# Substitutions in a minibinder against Gp10

Our target is the Gp10 protein from Eubacterium.

Target sequence: MFKLEDISEKVFDALVYLQHPDKQVVFESWYRQDIDLTHIVFQQIEETPKSFADDEIESVEHVVSVDVFGKDSREVHKMKVDAIKYMRNAGFVWTGTGYEYLREIDYYHQELKFYYLEEL

Starting minibinder: MSDEEFRDAAFVLVYRIKYRLEKIVSKEENPDVFDSADDTLYNVNKVSMKELRRMLEGLFDYSWDVYKRTRDERLKELSEELKRLLQ

The predicted pose of the binder on its target:
């Protein structure tokens, strides 16, 4: 039987512990410039079937981006560390990190990359 | 379960319900369930346990109504978890 996990929901569930009760700070594929809190935008960036026998798909490789943004570099770093912990607890493999400072909007940005192999 | 543990569990579960609702229905056509979820999140750490349980019972009723209209199995699972939390 062929079915795919909802990887976006899996990511949201893993990161739910970072949410604030007063204001949402974890978003799927949504960037909000009017947020003054440190926050996350996540999205699946790759979904690649793997075939190993009889031309049947036996697994799917998923790559997910979890991007932390904020004006306070210490808060961004803390959220990055917590996000890595929660994503790893959910079975994702942390594969890399990009860093930049967005000078025009005075934002720090940590792009976290994760890998997840779904066995079918 | 301590009051703090209950409030934490409610917080997590209401966020998961809200996320699922956003994927299956529009806020414009379903304002009551989204208002209920948002109000519950805003108040989860601010109201008495008695009032929190009342708000969660209301959210369950709205969420279950959406389940009946959509037959979304994930929303059913989350709504049943909410019911179990309230027992």
């Amino acid at each position: 039987m062929f079915k795919l996990e909802d990887i976006s929901e899996k990511v949201f569930d893993a990161l739910v512990y970072l949410q604030h009760p007063d204001k949402q700070v974890v978003f799927e594929s949504w960037y909000r410039q009017d947020i003054d809190l440190t926050h996350i935008v996540f999205q699946q960036i790759e979904e690649t079937p793997k075939s190993f026998a009889d031309d049947e798909i036996e697994s799917v490789e998923h790559v997910v981006s979890v991007d932390v943004f904020g004006k306070d570099s210490r808060e961004v770093h803390k959220m990055k560390v917590d996000a890595i912990k929660y994503m790893r607890n959910a079975g994702f493999v942390w594969t890399g990190t990009g860093y930049e400072y967005l000078r025009e909007i005075d934002y720090y940005h940590q792009e976290l990359k994760f890998y997840y192999l779904e066995e079918l | 379960m301590s009051d703090e543990e209950f409030r934490d569990a409610a917080f997590v579960l209401v966020y998961r319900i809200k996320y699922r609702l956003e994927k299956i229905v529009s806020k414009e056509e379903n304002p009551d369930v989204f208002d209920s979820a948002d109000d519950t999140l805003y108040n989860v750490n601010k109201v008495s346990m008695k009032e929190l349980r009342r708000m969660l019972e209301g959210l369950f009723d709205y969420s279950w109504d959406v389940y009946k209209r959509t037959r979304d199995e994930r929303l059913k699972e989350l709504s049943e978890e909410l019911k179990r939390l309230l027992q």

All structures and outcomes here are computed rather than measured, so real binding may differ.

## Tyr15Asp

We begin with Tyr15Asp, in the binder's first helix, and predicted affinity is lower. The tyrosine lies against target Phe12, Val16, Gln19 and Gln24 and hydrogen bonds to the backbone of His20. Aspartate finds a hydrogen bond to Gln19 but lets go of Gln24 and His20. A short, charged side chain probably suits this partly hydrophobic patch poorly. The starting design remains our baseline, the best so far.

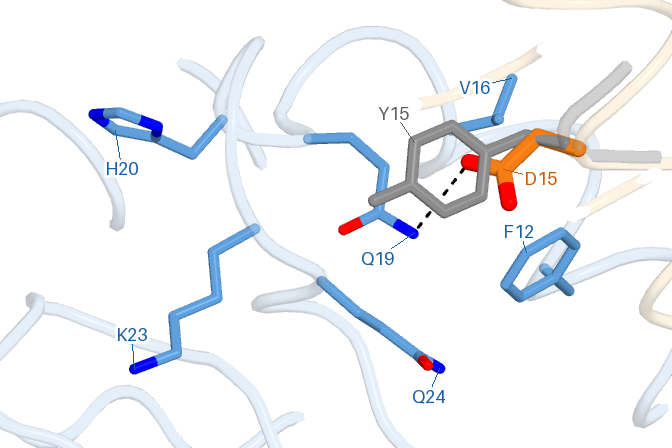
Binder Tyr15Asp, with the old side chain in gray, the new one in orange, and target residues including Phe12, Val16 and Gln19 in blue. The close-ups each come from a single predicted structure, whose polar contacts are dashed; only those that persist from model to model count as bonds in the text.

## Tyr15Trp

With Tyr15Trp, the modelled interface improves. Tryptophan covers the same target residues, Phe12, Val16, Gln19 and Gln24, though without the hydrogen bond to His20. Its larger ring may fill the patch more completely. Binder Arg16 also gains a hydrogen bond to target Tyr17, but it does that with aspartate too. We carry Trp15 forward.

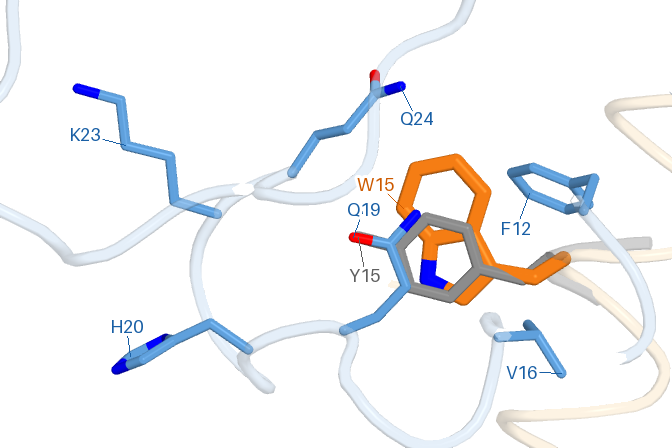
Tyr15Trp beside target Phe12, Val16, Gln19 and Gln24.

## Tyr19Met/Leu41Met

Tyr19Met/Leu41Met is predicted to be severely damaging. In the baseline, binder Tyr19 reaches from the first helix to target Ser8, Glu9, Phe12 and Glu28, hydrogen bonding to Glu28 and the Glu9 backbone. Binder Leu41, in the second helix, only grazes target Pro21. The candidate cannot be placed reliably, so we have no new contacts to read. Losing the tyrosine's ring and hydroxyl is a plausible cause, but we cannot separate the substitutions.

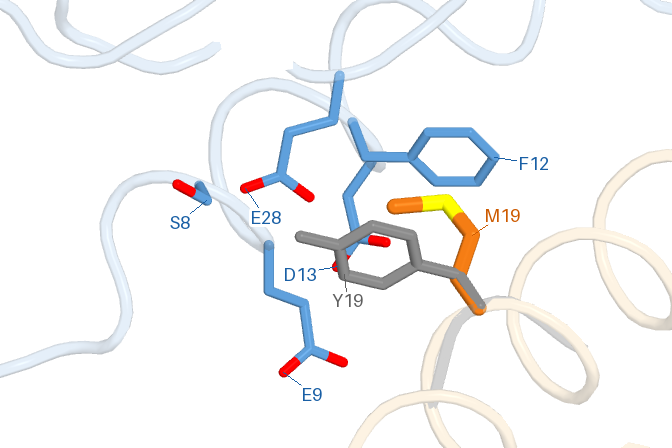
Tyr19Met, superimposed on the earlier design's pose, near target Glu9, Phe12 and Glu28.

## Phe11Lys/Lys68Leu

The Phe11Lys/Lys68Leu candidate is expected to be a stronger binder. On the binder's first helix, Phe11 rests against target Gln19 and Pro21. Lysine keeps the Pro21 contact and hydrogen bonds to the Gln19 backbone, a natural role for a carbon chain tipped with an amine. Binder Trp15 now bonds to the target's His20 backbone, while binder Arg16 and Tyr42 pick up target Val16 and Asp22, respectively.

Position 68, in the binder's third helix, has no lasting contact before or after. The contacts therefore point toward Lys11, although they do not isolate it. Both substitutions enter the baseline.

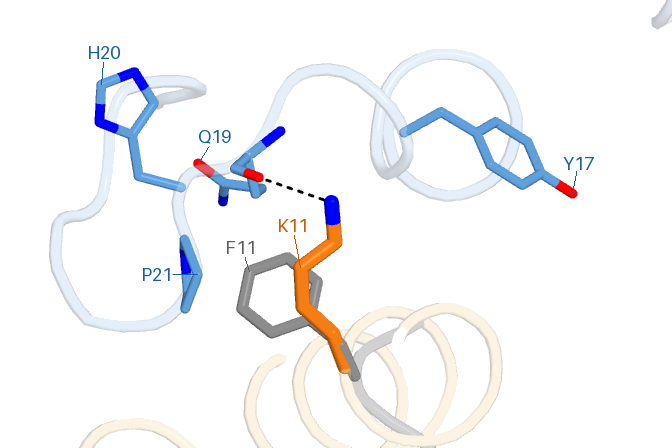
Phe11Lys with target Tyr17, Gln19, His20 and Pro21.

## Trp15Thr/Lys23Asn

Next comes Trp15Thr/Lys23Asn, and predicted affinity is far lower. Beforehand, binder Trp15 spans target Phe12, Val16, Gln19, Lys23 and Gln24, and the binder's own Lys23 forms a salt bridge with target Asp6. Afterward, no trustworthy binding arrangement emerges. Threonine is much smaller than tryptophan and asparagine has no charge, so either loss could contribute.

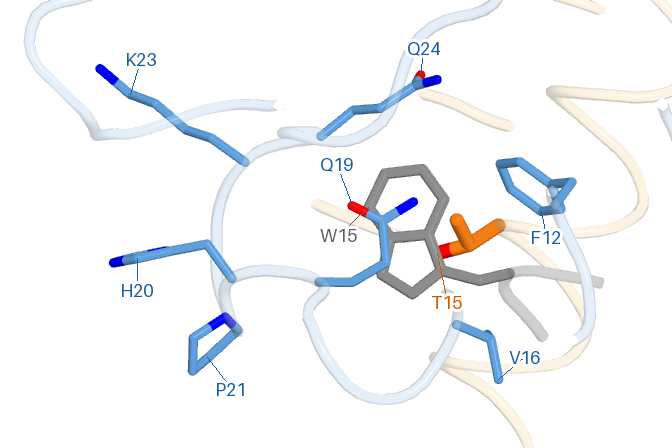
Trp15Thr facing target Phe12, Val16, Gln19 and Gln24.

## Lys11Phe/Trp15Tyr

Lys11Phe/Trp15Tyr restores two starting residues, and the modelled interface deteriorates sharply. Both rings still lie against the target, but the hydrogen bonds to its Gln19 and His20 backbone disappear. Binder Arg16 also leaves target Val16, and binder Tyr42 leaves target Asp22. Since Leu68 is still present, we can infer that the binder's Lys11 and Trp15 matter, at least taken together.

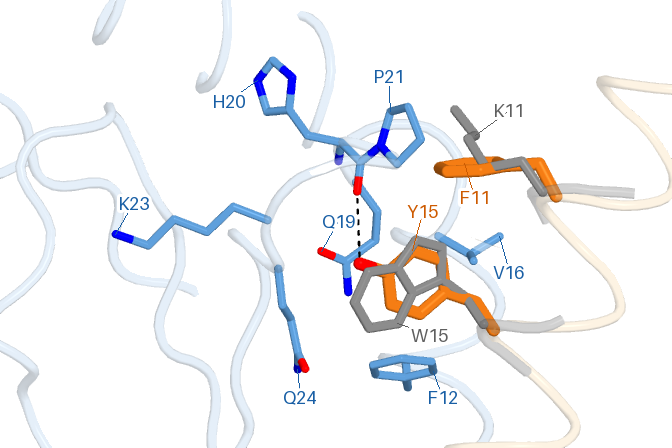
Lys11Phe/Trp15Tyr with target Phe12, Val16, Gln19, His20 and Pro21.

## Lys11Ala/Leu78Tyr

Lys11Ala/Leu78Tyr is expected to give a weaker binder. Alanine cannot replace lysine's hydrogen bond to target Gln19 and hardly reaches Pro21. In the binder's fourth helix, Tyr78 hydrogen bonds to target Glu9 and Asp13, where leucine only brushes Glu9. Those additions apparently fail to offset the losses, which again include contacts with target Val16 and Asp22.

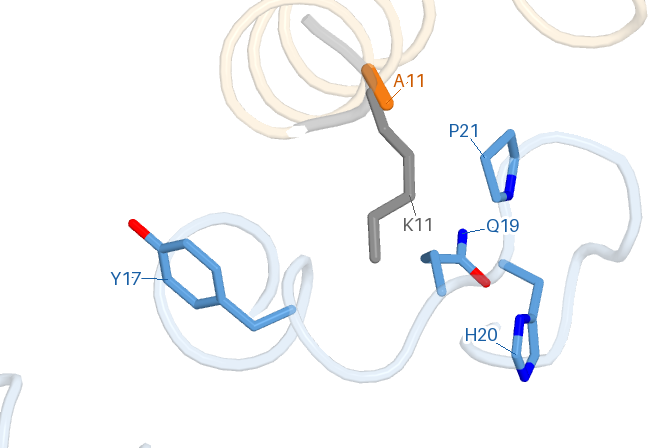
Lys11Ala near target Gln19, His20 and Pro21.

## Leu41Lys

Leu41Lys, on its own, is predicted to be very damaging. Leucine lightly touches target Pro21 and Asp22, and lysine only skims Pro21. Elsewhere, binder Trp15 loses its hydrogen bond to target His20. A charge may be unwelcome beside the proline ring, but these modest contact changes do not explain so large an effect.

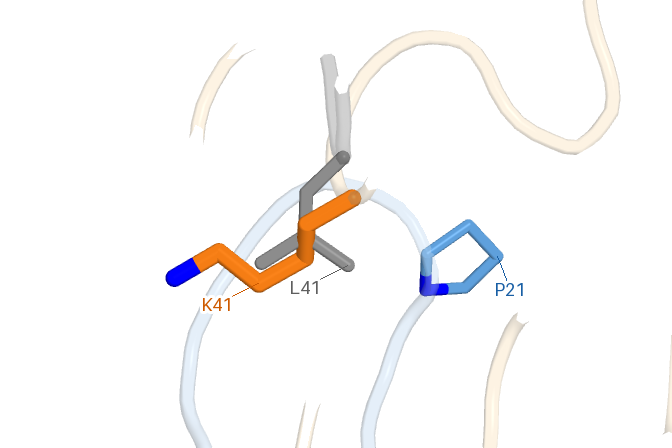
Leu41Lys next to target Pro21.

## Trp15Tyr/Arg16Ile

For Trp15Tyr/Arg16Ile, predicted affinity is lower. Tyrosine retains most of tryptophan's contacts, including the bond to target His20, but misses target Lys23. Next door, isoleucine still sits against target Asp13 and Val16, yet cannot make arginine's salt bridge to Asp13 or its hydrogen bonds to Tyr17 and the Asp13 backbone. Binder Arg20 also loses its salt bridge with target Asp6. The cost could come from the smaller ring, the lost polar contacts, or both.

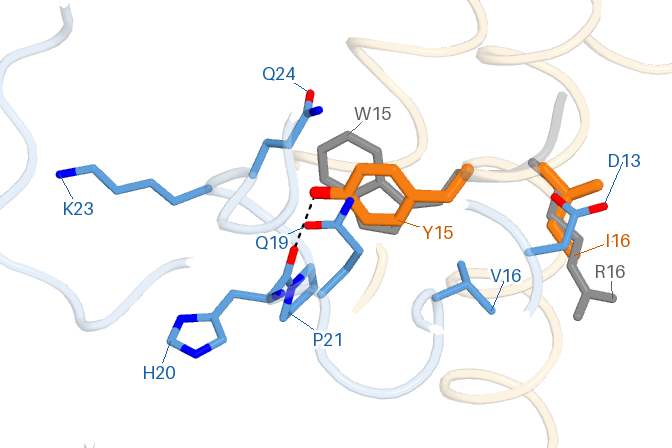
Trp15Tyr/Arg16Ile alongside target Asp13, Val16, His20 and Lys23.

## Trp15His/Tyr19Ile

With Trp15His/Tyr19Ile, we expect a much weaker binder. The original aromatic residues both touch target Phe12, with binder Trp15 bonding to target His20 and binder Tyr19 to target Glu28. Histidine offers a smaller ring, and isoleucine has neither ring nor hydroxyl. Reduced coverage is a reasonable guess, but the candidate's placement is too uncertain to check it.

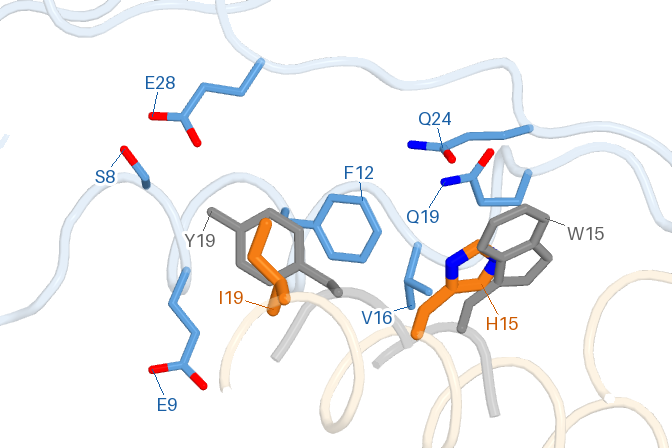
Trp15His/Tyr19Ile with target Glu9, Phe12, Val16 and Glu28.

## Asp8Glu/Val44Met

Asp8Glu/Val44Met is predicted to be advantageous. In the binder's first helix, Asp8 has no consistent partner, while the longer glutamate just reaches target Tyr17. In its second helix, methionine rests on target Pro21, as valine does, and binder Tyr42 loses contact with target Asp22. The flexible methionine may fit the proline more closely, though the contacts offer no clear explanation. We take both substitutions into the baseline.

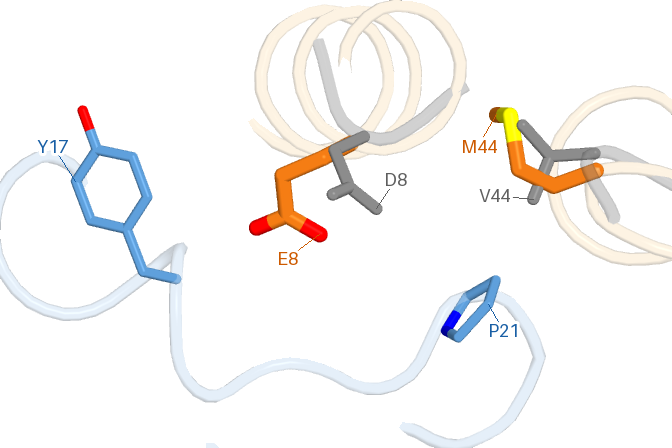
Asp8Glu/Val44Met with target Tyr17 and Pro21.

## Lys11Thr/Leu41Met

When we make Lys11Thr/Leu41Met, the modelled interface deteriorates. In our new baseline, binder Lys11 hydrogen bonds to the backbone of target Tyr17 and Gln19. Threonine keeps only the contact with target Pro21, probably because it is too short to reach further. Methionine, like leucine, lies against that proline. Binder Lys46 also loses its salt bridge to target Asp22, though binder Tyr19 gains a bond to the target's Glu9 backbone. Either substitution may contribute.

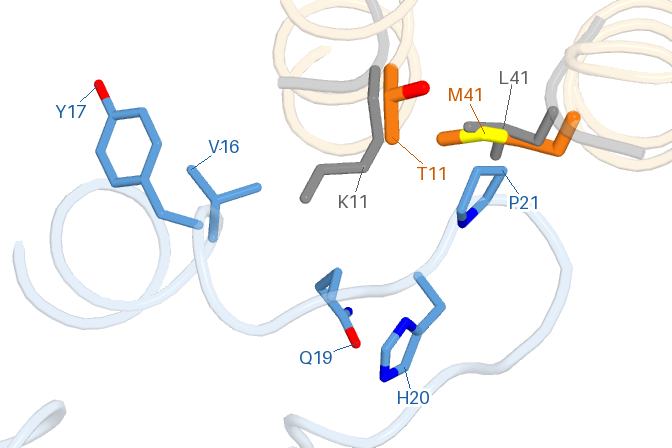
Lys11Thr/Leu41Met around target Tyr17, Gln19 and Pro21.

## Leu41Pro/Arg74Ala

The Leu41Pro/Arg74Ala candidate has far lower predicted affinity. Arg74, on the binder's fourth helix, forms salt bridges with target Glu9 and Asp13, and alanine gives these up. Proline abandons leucine's contact with target Pro21, and binder Met44 loses that contact too, perhaps because proline distorts the second helix. Binder Arg16 sheds hydrogen bonds as well. With separate regions disturbed, we cannot apportion the effect.

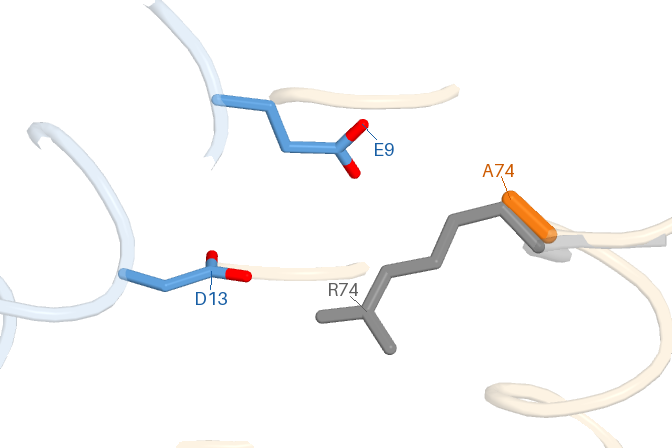
Arg74Ala opposite target Glu9 and Asp13.

## Arg16Gln

Arg16Gln is predicted to be tolerated, with essentially no change. Glutamine still touches target Asp13 and hydrogen bonds to it, while the salt bridge and the contacts with target Val16 and Tyr17 go. This suggests that a neutral polar partner for Asp13 is enough here. We keep Arg16 in the baseline.

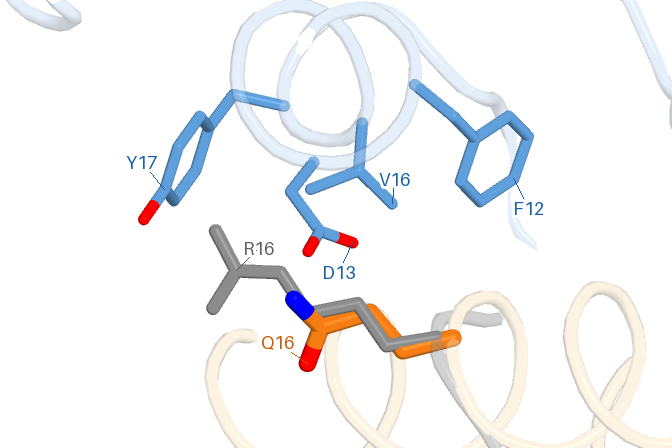
Arg16Gln beside target Asp13, Val16 and Tyr17.

## Arg16Pro/Leu41Lys

With Arg16Pro/Leu41Lys, the modelled interface deteriorates greatly. Proline touches target Asp13 and Val16 without arginine's polar bonds, and it may strain the binder's first helix. Binder Lys41 loses target Pro21, and the salt bridge from binder Lys46 to target Asp22 breaks. New contacts elsewhere evidently do not compensate. Recall that Leu41Lys alone is very damaging in an earlier prediction, so proline's share is unknown.

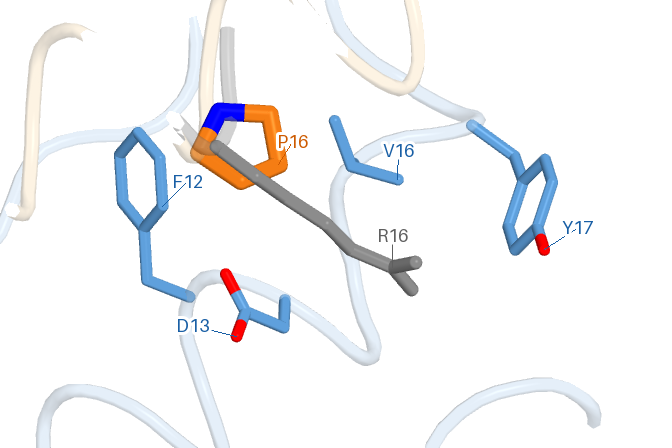
Arg16Pro near target Phe12, Asp13, Val16 and Tyr17.

## Lys11Asn

Lys11Asn is expected to make a weaker binder. Asparagine preserves the hydrogen bond to the target's Gln19 backbone and the contact with Pro21. However, it no longer packs against Gln19 or bonds to the Tyr17 backbone. Because this substitution comes alone, it suggests that polarity is insufficient and that lysine's reach or charge also counts.

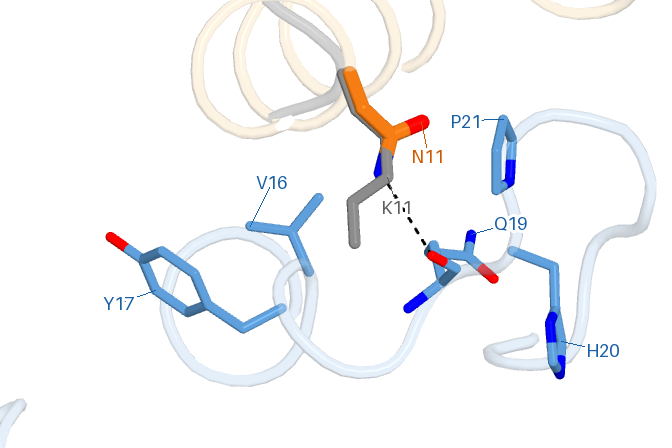
Lys11Asn facing target Tyr17, Gln19 and Pro21.

## Lys11Arg/Leu41Thr

Lys11Arg/Leu41Thr gives lower predicted affinity. Arginine keeps the positive charge and the bond to the target's Gln19 backbone, but loses the Tyr17 bond and the packing against Gln19 and Pro21. Threonine only grazes Pro21. Binder Trp15, Met44 and Lys46 also lose their links to target His20, Pro21 and Asp22, respectively. Arginine's bulkier tip or threonine's smaller surface may loosen the fit along this target loop.

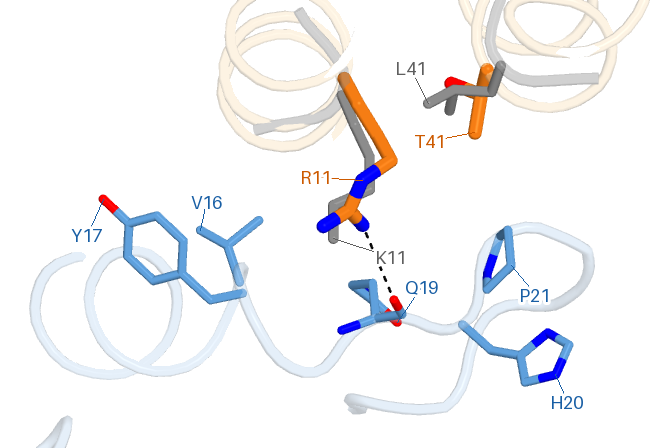
Lys11Arg/Leu41Thr with target Tyr17, Gln19, His20 and Pro21.

## What this target wants from a binder

Our best design carries Asp8Glu/Phe11Lys/Tyr15Trp/Val44Met/Lys68Leu. Its predicted affinity is far higher than the starting design's, and its interface is modelled with confidence.

Final sequence: MSDEEFREAAKVLVWRIKYRLEKIVSKEENPDVFDSADDTLYNMNKVSMKELRRMLEGLFDYSWDVYLRTRDERLKELSEELKRLLQ

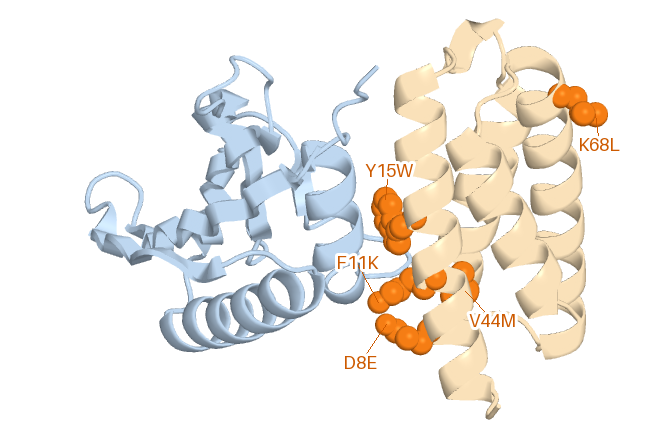
The final complex, with the target in pale blue, the binder in pale orange and side chains that differ from the start as orange spheres.

The predictions favor an interface carried by the binder's first helix. Position 15 does best with a large aromatic, tryptophan, over target Phe12 and Val16. Position 11 does best with lysine, which reaches the target backbone at Tyr17 and Gln19. Binder Tyr19 offers a ring to target Phe12 and a hydroxyl to Glu28, although we only see it replaced in pairs. Position 16 accepts arginine or glutamine opposite target Asp13.

Around this core, the favored design sets hydrophobic Leu41 and Met44 against target Pro21, and Val12 against target Val16 and Tyr17. Its positive Arg20, Lys23, Lys46 and Arg74 meet the target's acidic Asp6, Glu9, Asp13 and Asp22, though none of those four binder residues is tested alone.

The predictions argue against smaller side chains at position 15, short ones at 11 and lysine at 41. More tentatively, since the evidence comes from paired substitutions, they also argue against removing Tyr19 or Arg74 and against putting proline in the contacting helices.